Interviewer: What is the starting design, and how does it sit on its target?

The target, a phage protein: MRVYIAGPMSGIPGFNRSEFHSAATLLSGDGHVVLNPAILPDGLEQREYMDICCAMIRCADGVYMLDGWENSAGARAENALAEKLGMVVMYQGDQFS

The starting design, an 82-residue helical minibinder: SAEERAIEARLRAAIRARDFDAAEDLLAELIERSRPVERVRIAKKYFAVILFLNPTPEPLERYRREVPALRRQLRRYRRRAR

Designer: The structures and binding outcomes here all come from computation, with nothing measured in the lab. The binder's third helix lies against the target's strands, placing Phe52 in a largely hydrophobic patch. The first helix reaches the target's Phe96, while the fourth meets its Met87 and Val88. Salt bridges join binder Lys44 to target Glu83, and binder Arg64 to target Asp61.

Interviewer: Val49, in the third helix, rests against the target's Met90 and Phe96. What does Val49Ile do?

Designer: It is predicted to improve binding, and becomes the baseline. Isoleucine keeps both partners, and its extra carbon probably fills the space between these nonpolar side chains more snugly.

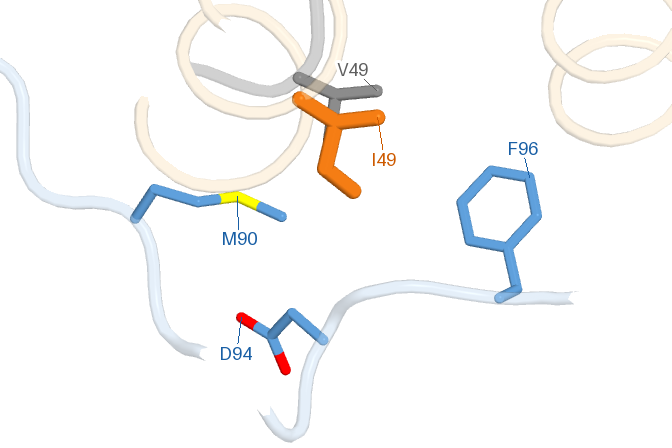
Val49Ile near target Met90, Asp94 and Phe96, with the old side chain gray, the new one orange and target residues blue. Dashes in these pictures mark polar contacts in a single prediction; some don't hold up in repeat predictions, and the text doesn't count them.

Interviewer: Phe52 nestles among the target's Met1, Val3, Leu27, Tyr64, Val88 and Met90, with a backbone hydrogen bond to its His32. What about Phe52Trp?

Designer: That variant is a poorer predicted binder. Tryptophan keeps the hydrogen bond and the target's Tyr64 and Met90, and reaches its Gln95, but loses the other partners. Binder Ile49 also leaves Met90. The larger ring seems unable to settle where phenylalanine does.

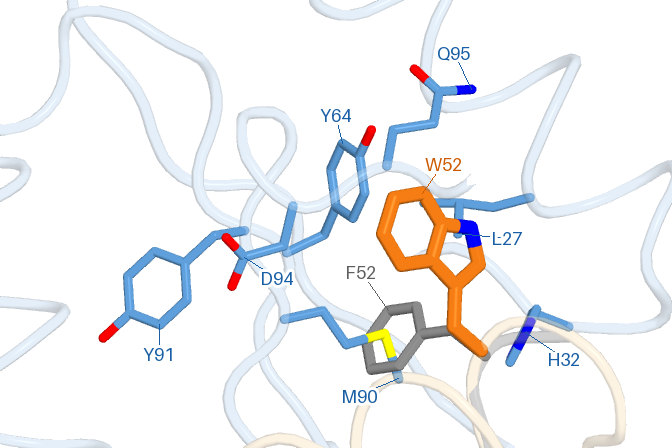
Phe52Trp with target Leu27, His32, Tyr64, Met90 and Gln95.

Interviewer: Tyr63, in the fourth helix, leans on the target's Met87 and Val88 and hydrogen-bonds to the Met87 backbone. And Tyr63Phe?

Designer: Predicted binding is stronger, so the swap joins the baseline. The ring keeps both neighbors, while the hydrogen bond goes, as does a salt bridge from binder Arg71 to target Glu83. Burying a hydroxyl means stripping away its water, and perhaps the bond does not repay that cost.

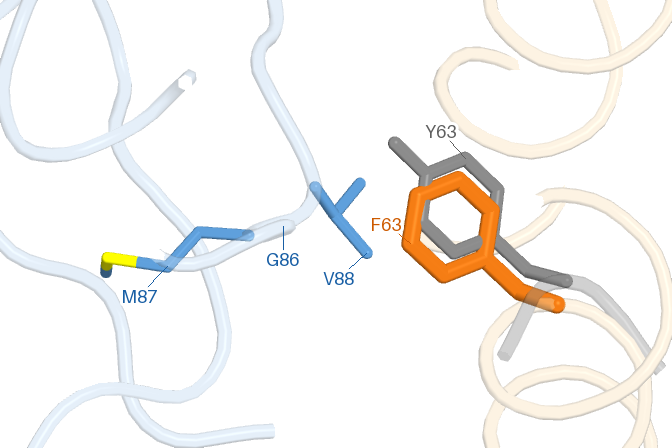
Tyr63Phe beside target Gly86, Met87 and Val88.

Interviewer: Phe52Ser+Pro55His changes the ring in the hydrophobic patch and a loop proline touching the target's Met1 and His32. What happens?

Designer: By the model, this variant is far less likely to bind, and it cannot be placed reliably on the target. Small, polar serine would leave the patch uncovered, though the histidine may contribute too.

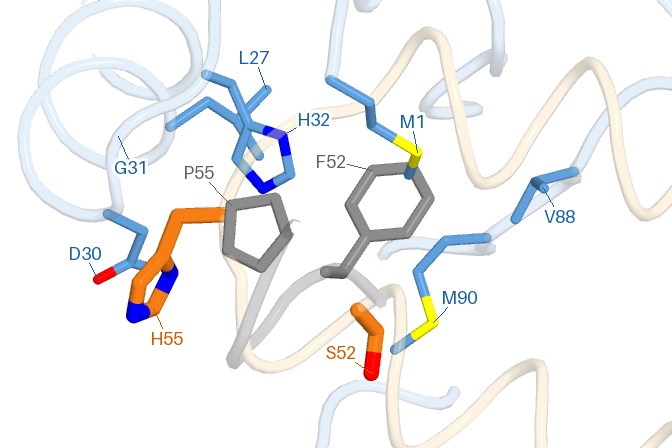
Phe52Ser+Pro55His laid onto the baseline pose, near target Met1, Leu27, His32, Val88 and Met90.

Interviewer: And Phe52Glu alone, in that same patch?

Designer: Predicted binding is much weaker, with no trustworthy arrangement of the chains. Glutamate would put a charge among nonpolar side chains, which probably compounds the loss of the ring.

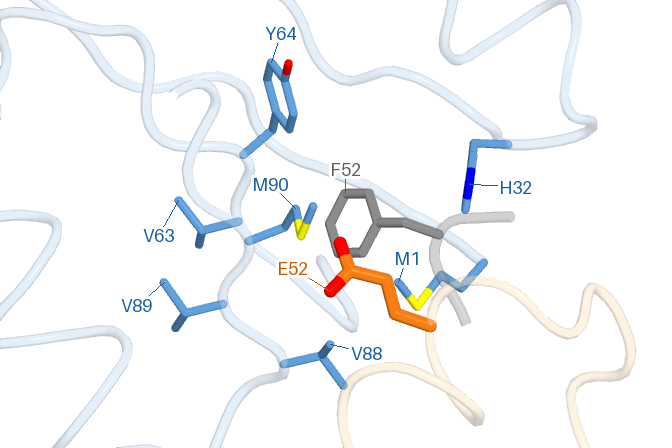
Phe52Glu laid onto the baseline pose, near target Met1, His32, Tyr64, Val88 and Met90.

Interviewer: Ala48, in the third helix, just grazes the target's Val88, Val89 and Met90. How does Ala48Leu fare?

Designer: It is predicted to destabilize the complex severely, and the binder's position becomes uncertain. The helix probably passes too close to the target's strand for leucine to fit. A light contact need not mean spare room.

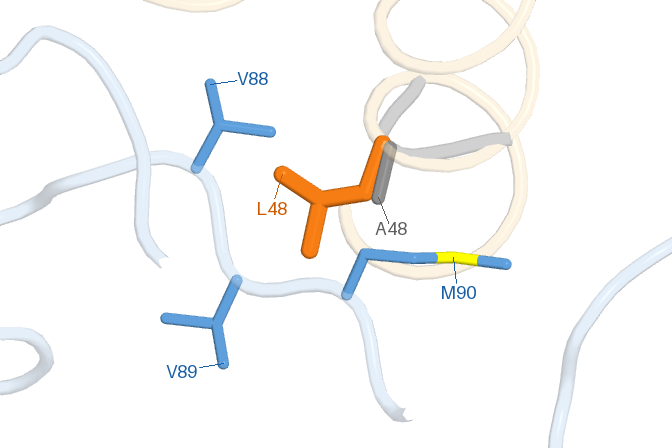
Ala48Leu laid onto the baseline pose, facing target Val88, Val89 and Met90.

Interviewer: Further along that helix, Leu51 meets the target's Met1 and Val88. What does Leu51Val do?

Designer: It is predicted to impair binding. Valine keeps both partners, but binder Pro55 loses Met1. Being shorter and less suited to helices, valine may support this corner less well.

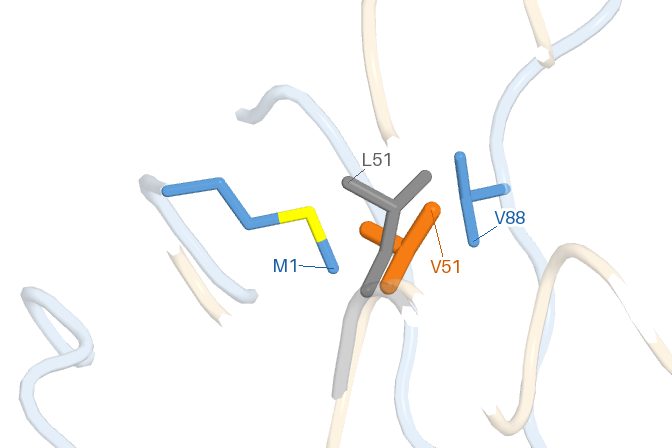
Leu51Val against target Met1 and Val88.

Interviewer: Pro57Ala+Phe63Tyr changes a loop residue with no lasting target contact, and the ring on the target's Met87 and Val88. What comes of it?

Designer: A far poorer predicted binder. Tyrosine's hydrogen bond returns, as does the bridge from binder Arg71 to target Glu83, while binder Pro55 loses target Met1. Ala57 stays clear of the target. The earlier comparison already counts against tyrosine, and losing the proline may also loosen the loop.

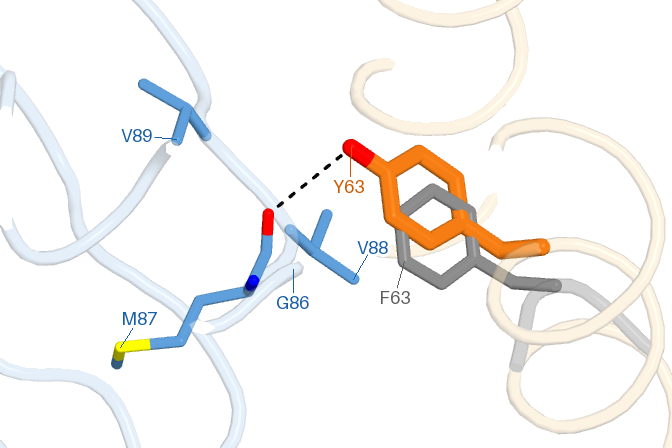
Phe63Tyr beside target Gly86, Met87, Val88 and Val89.

Interviewer: Arg64, in the fourth helix, forms the salt bridge with Asp61 in a target loop. What about Arg64Asp?

Designer: Predicted binding is far weaker, and the model finds no convincing placement. The swap would set two negative charges face to face, so repulsion is the likely cause.

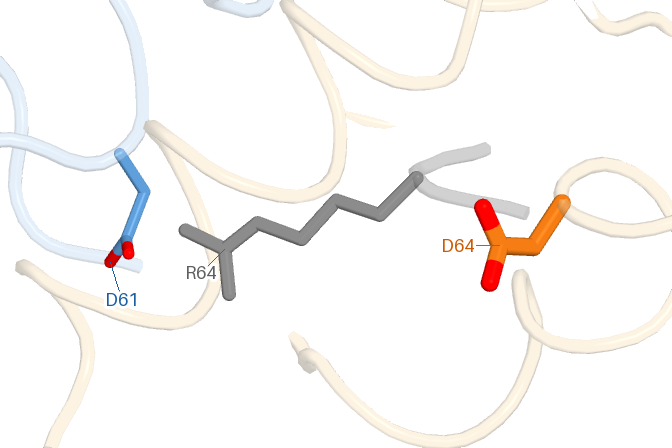
Arg64Asp laid onto the baseline pose, opposite target Asp61.

Interviewer: Arg64Glu+Arg71Lys alters that same bridging residue, plus an arginine that only brushes the target's Glu83. How does that go?

Designer: The pair is predicted to impair binding greatly, again leaving the docking uncertain. Lysine preserves its position's charge, so I suspect the acid facing target Asp61, although these swaps are not separated.

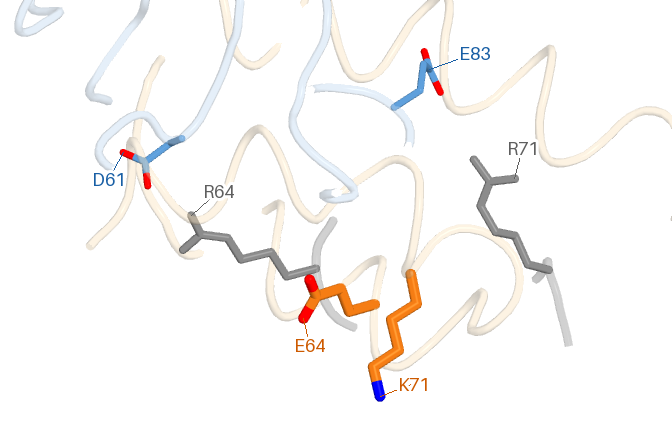
Arg64Glu+Arg71Lys laid onto the baseline pose, with target Asp61 and Glu83.

Interviewer: Arg12, in the first helix, lies against the target's Phe96, and Phe63 covers its Met87 and Val88. What does Arg12His+Phe63Leu do?

Designer: The variant is much less likely to bind, by the model. The binder shifts: His12 meets target Leu26, and Leu63 has no consistent partner. Binder Ile15 and Ile49 lose target Phe96, and the Lys44 salt bridge breaks. Changing two separate supports may let the whole binder slide.

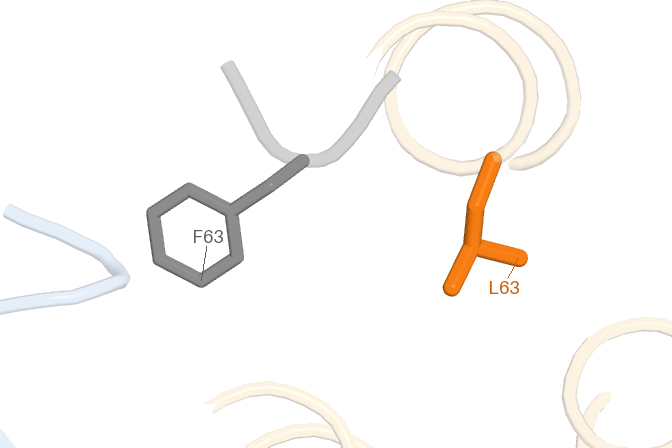
Phe63Leu with the old binder laid onto the new pose, and no target residue close enough to draw.

Interviewer: Phe52Ala+Arg64Ile replaces both the ring in the hydrophobic patch and the partner of target Asp61. What is the result?

Designer: It is predicted to destabilize the complex badly, and no dependable binding geometry emerges. Alanine cannot fill the patch and isoleucine cannot form a salt bridge, so either loss could be responsible.

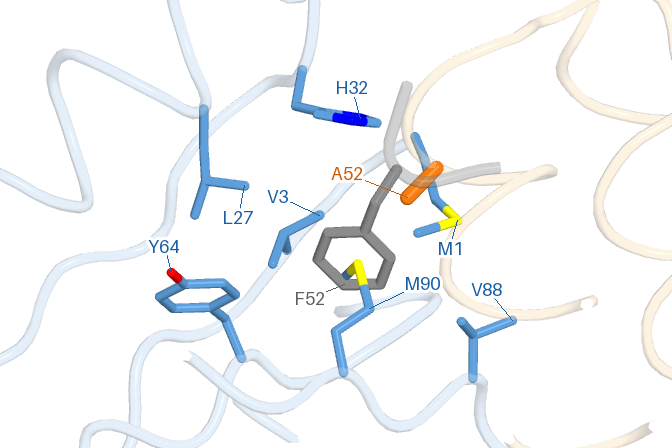
Phe52Ala among target Met1, Val3, Leu27, His32, Tyr64, Val88 and Met90.

Interviewer: Asn54, in a loop, and Pro59, early in the fourth helix, have no regular target partners. What about Asn54His+Pro59Leu?

Designer: This is a better predicted binder, and both swaps enter the baseline. Neither new residue engages the target, and binder Pro55 loses target Met1, so the contacts do not explain the gain. An effect on the binder's own shape is possible.

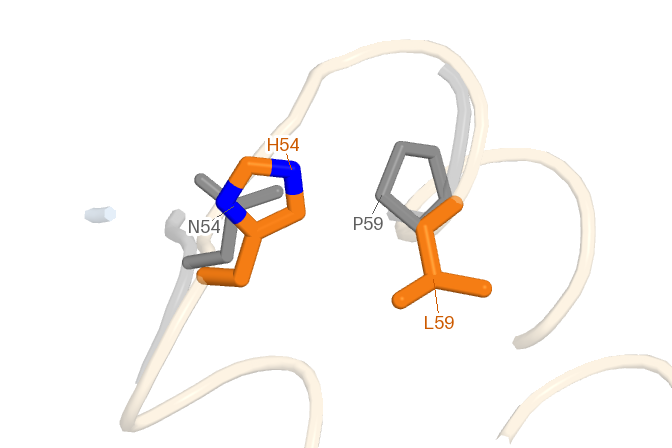
Asn54His+Pro59Leu, with no target residue close enough to draw.

Interviewer: Lys44Glu+Phe63His changes the third helix's bridge to target Glu83 and the ring on target Met87 and Val88. How does it fare?

Designer: Predicted binding is weaker. Glu44 makes no bridge and His63 keeps only Val88, although binder Pro55 regains target Met1. Both the charge reversal and the smaller, more polar ring could cost something.

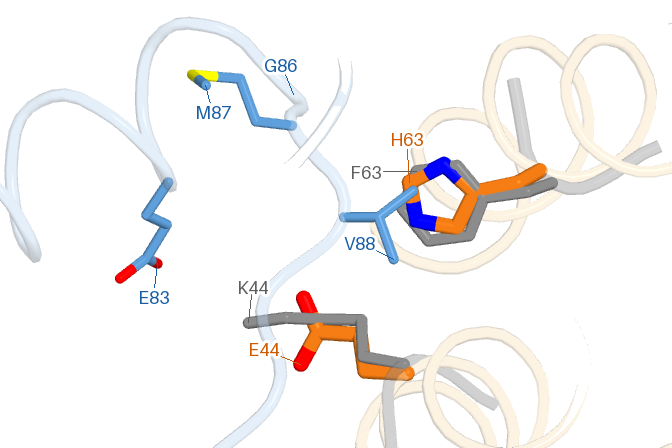
Lys44Glu+Phe63His with target Glu83, Gly86, Met87 and Val88.

Interviewer: Ile49 touches the target's Met90 and Phe96, and Phe63 its Met87 and Val88. What happens with Ile49Lys+Phe63Leu?

Designer: The model makes it far less likely to bind. Lys49 keeps Met90 and hydrogen-bonds to the target backbone at Asp94 and Ser97, but leaves Phe96, as do binder Arg12, Ile15 and Arg16. Leu63 retains only Val88, and binder Pro55 picks up target Met1. The new bonds apparently cannot make up for the lost packing.

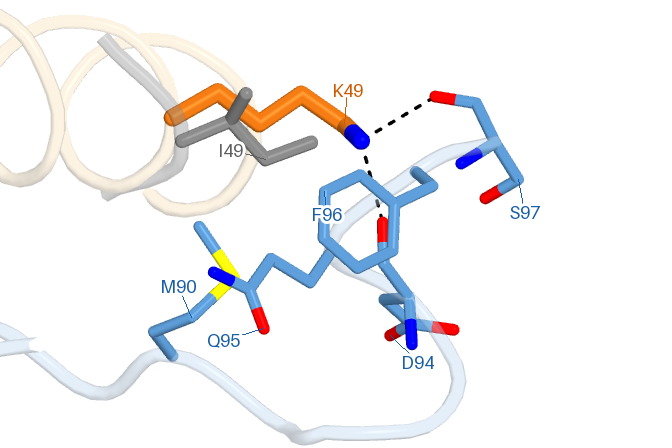
Ile49Lys with target Met90, Asp94, Gln95, Phe96 and Ser97.

Interviewer: And Arg12Leu by itself, where the arginine lies against target Phe96?

Designer: It is predicted to impair binding sharply, with the binder no longer clearly positioned. Leucine might seem a natural partner for an aromatic ring, but arginine's reach and flat, charged tip may suit this spot better.

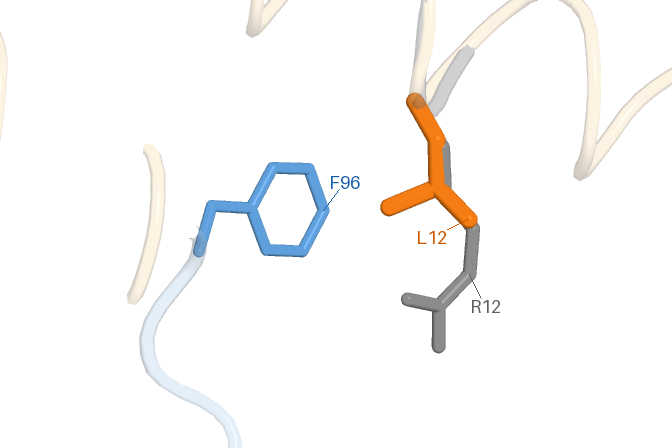
Arg12Leu laid onto the baseline pose, beside target Phe96.

Interviewer: Ile49Ala+Leu60Ile changes the residue between target Met90 and Phe96, and a fourth-helix leucine touching target Met1 and Asp61. What follows?

Designer: Much weaker predicted binding. Ala49 keeps only Phe96 and Ile60 only Met1. Binder Arg16 leaves Phe96, while binder Tyr46 gains it and Pro55 gains Met1. Thinner packing at both sites is a plausible cause, but their shares are unknown.

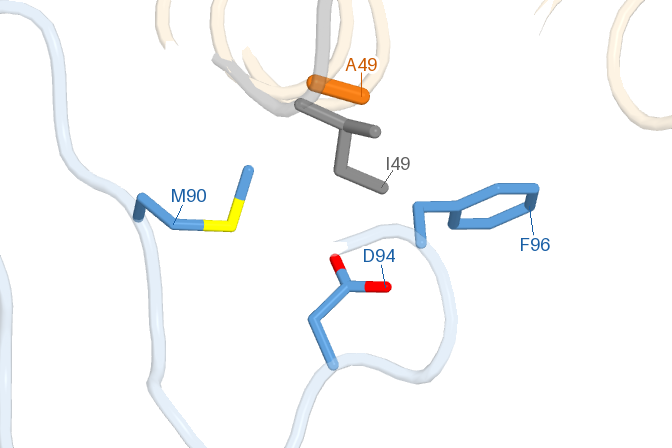
Ile49Ala near target Met90, Asp94 and Phe96.

Interviewer: Leu53, in the third helix, skims the target's Asp30, while Ala81, at the binder's far end, has no stable target contact. What does Leu53Ala+Ala81Leu do?

Designer: It is predicted to stabilize the complex, and both swaps are kept. Neither new residue holds a target contact, so the reason is unclear. Removing a greasy side chain from beside an acid might help, but neither swap appears alone.

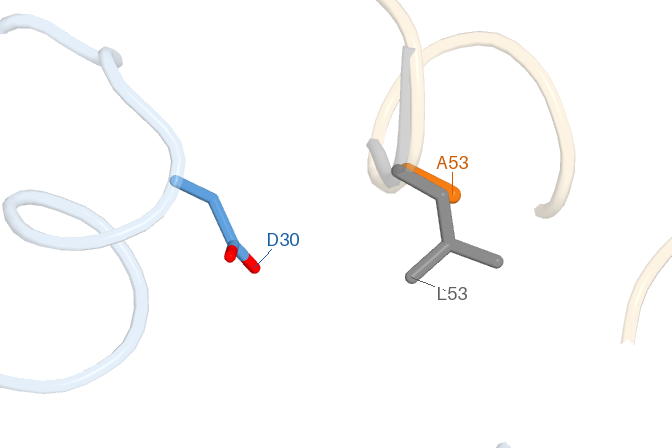
Leu53Ala near target Asp30.

Interviewer: Arg16, in the first helix, touches target Phe96, and Phe63 still lies on target Met87 and Val88. What about Arg16Trp+Phe63His?

Designer: The result is a poorer predicted binder. Trp16 meets target Ser97 instead, and His63 holds only Val88, though binder Arg71 bridges to target Glu83. Reduced cover of Phe96 and Met87 may outweigh that bridge.

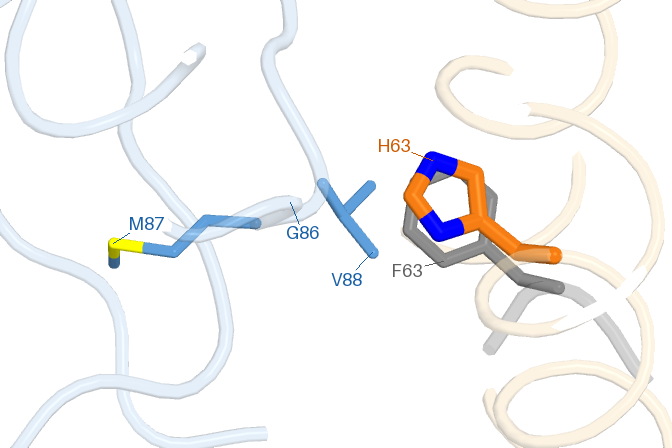
Phe63His beside target Gly86, Met87 and Val88.

Interviewer: Which design comes out best overall?

Designer: The one carrying Val49Ile+Leu53Ala+Asn54His+Pro59Leu+Tyr63Phe+Ala81Leu. It is a far better predicted binder than the start, and its interface is modelled with confidence.

Its sequence: SAEERAIEARLRAAIRARDFDAAEDLLAELIERSRPVERVRIAKKYFAIILFAHPTPELLERFRREVPALRRQLRRYRRRLR

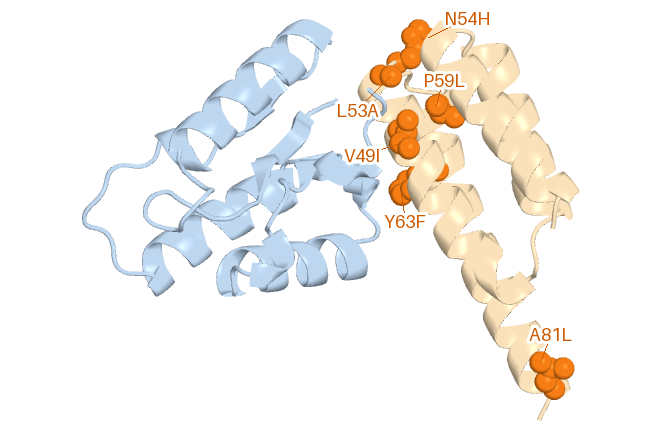
The whole final complex, target pale blue and binder pale orange, with side chains that differ from the start as orange spheres.

Interviewer: So what does this target want from a binder?

Designer: The predictions favor a closely fitted hydrophobic center. Binder position 52 suits phenylalanine, set among target Met1, Val3, Leu27, Tyr64, Val88 and Met90. Around it, they favor a small residue at 48, leucine at 51, isoleucine at 49 against target Met90 and Phe96, and phenylalanine at 63 over target Met87 and Val88.

At the edges, they favor arginine at 12, joining binder Ile15 and Arg16 around target Phe96, and arginine at 64 opposite target Asp61. Keeping binder Lys44 and Leu60 also looks sensible, though each changes only alongside another swap.

They argue against a larger or charged residue at 52, bulk at 48, acids facing the target's acids, and trading nonpolar packing for extra hydrogen bonds.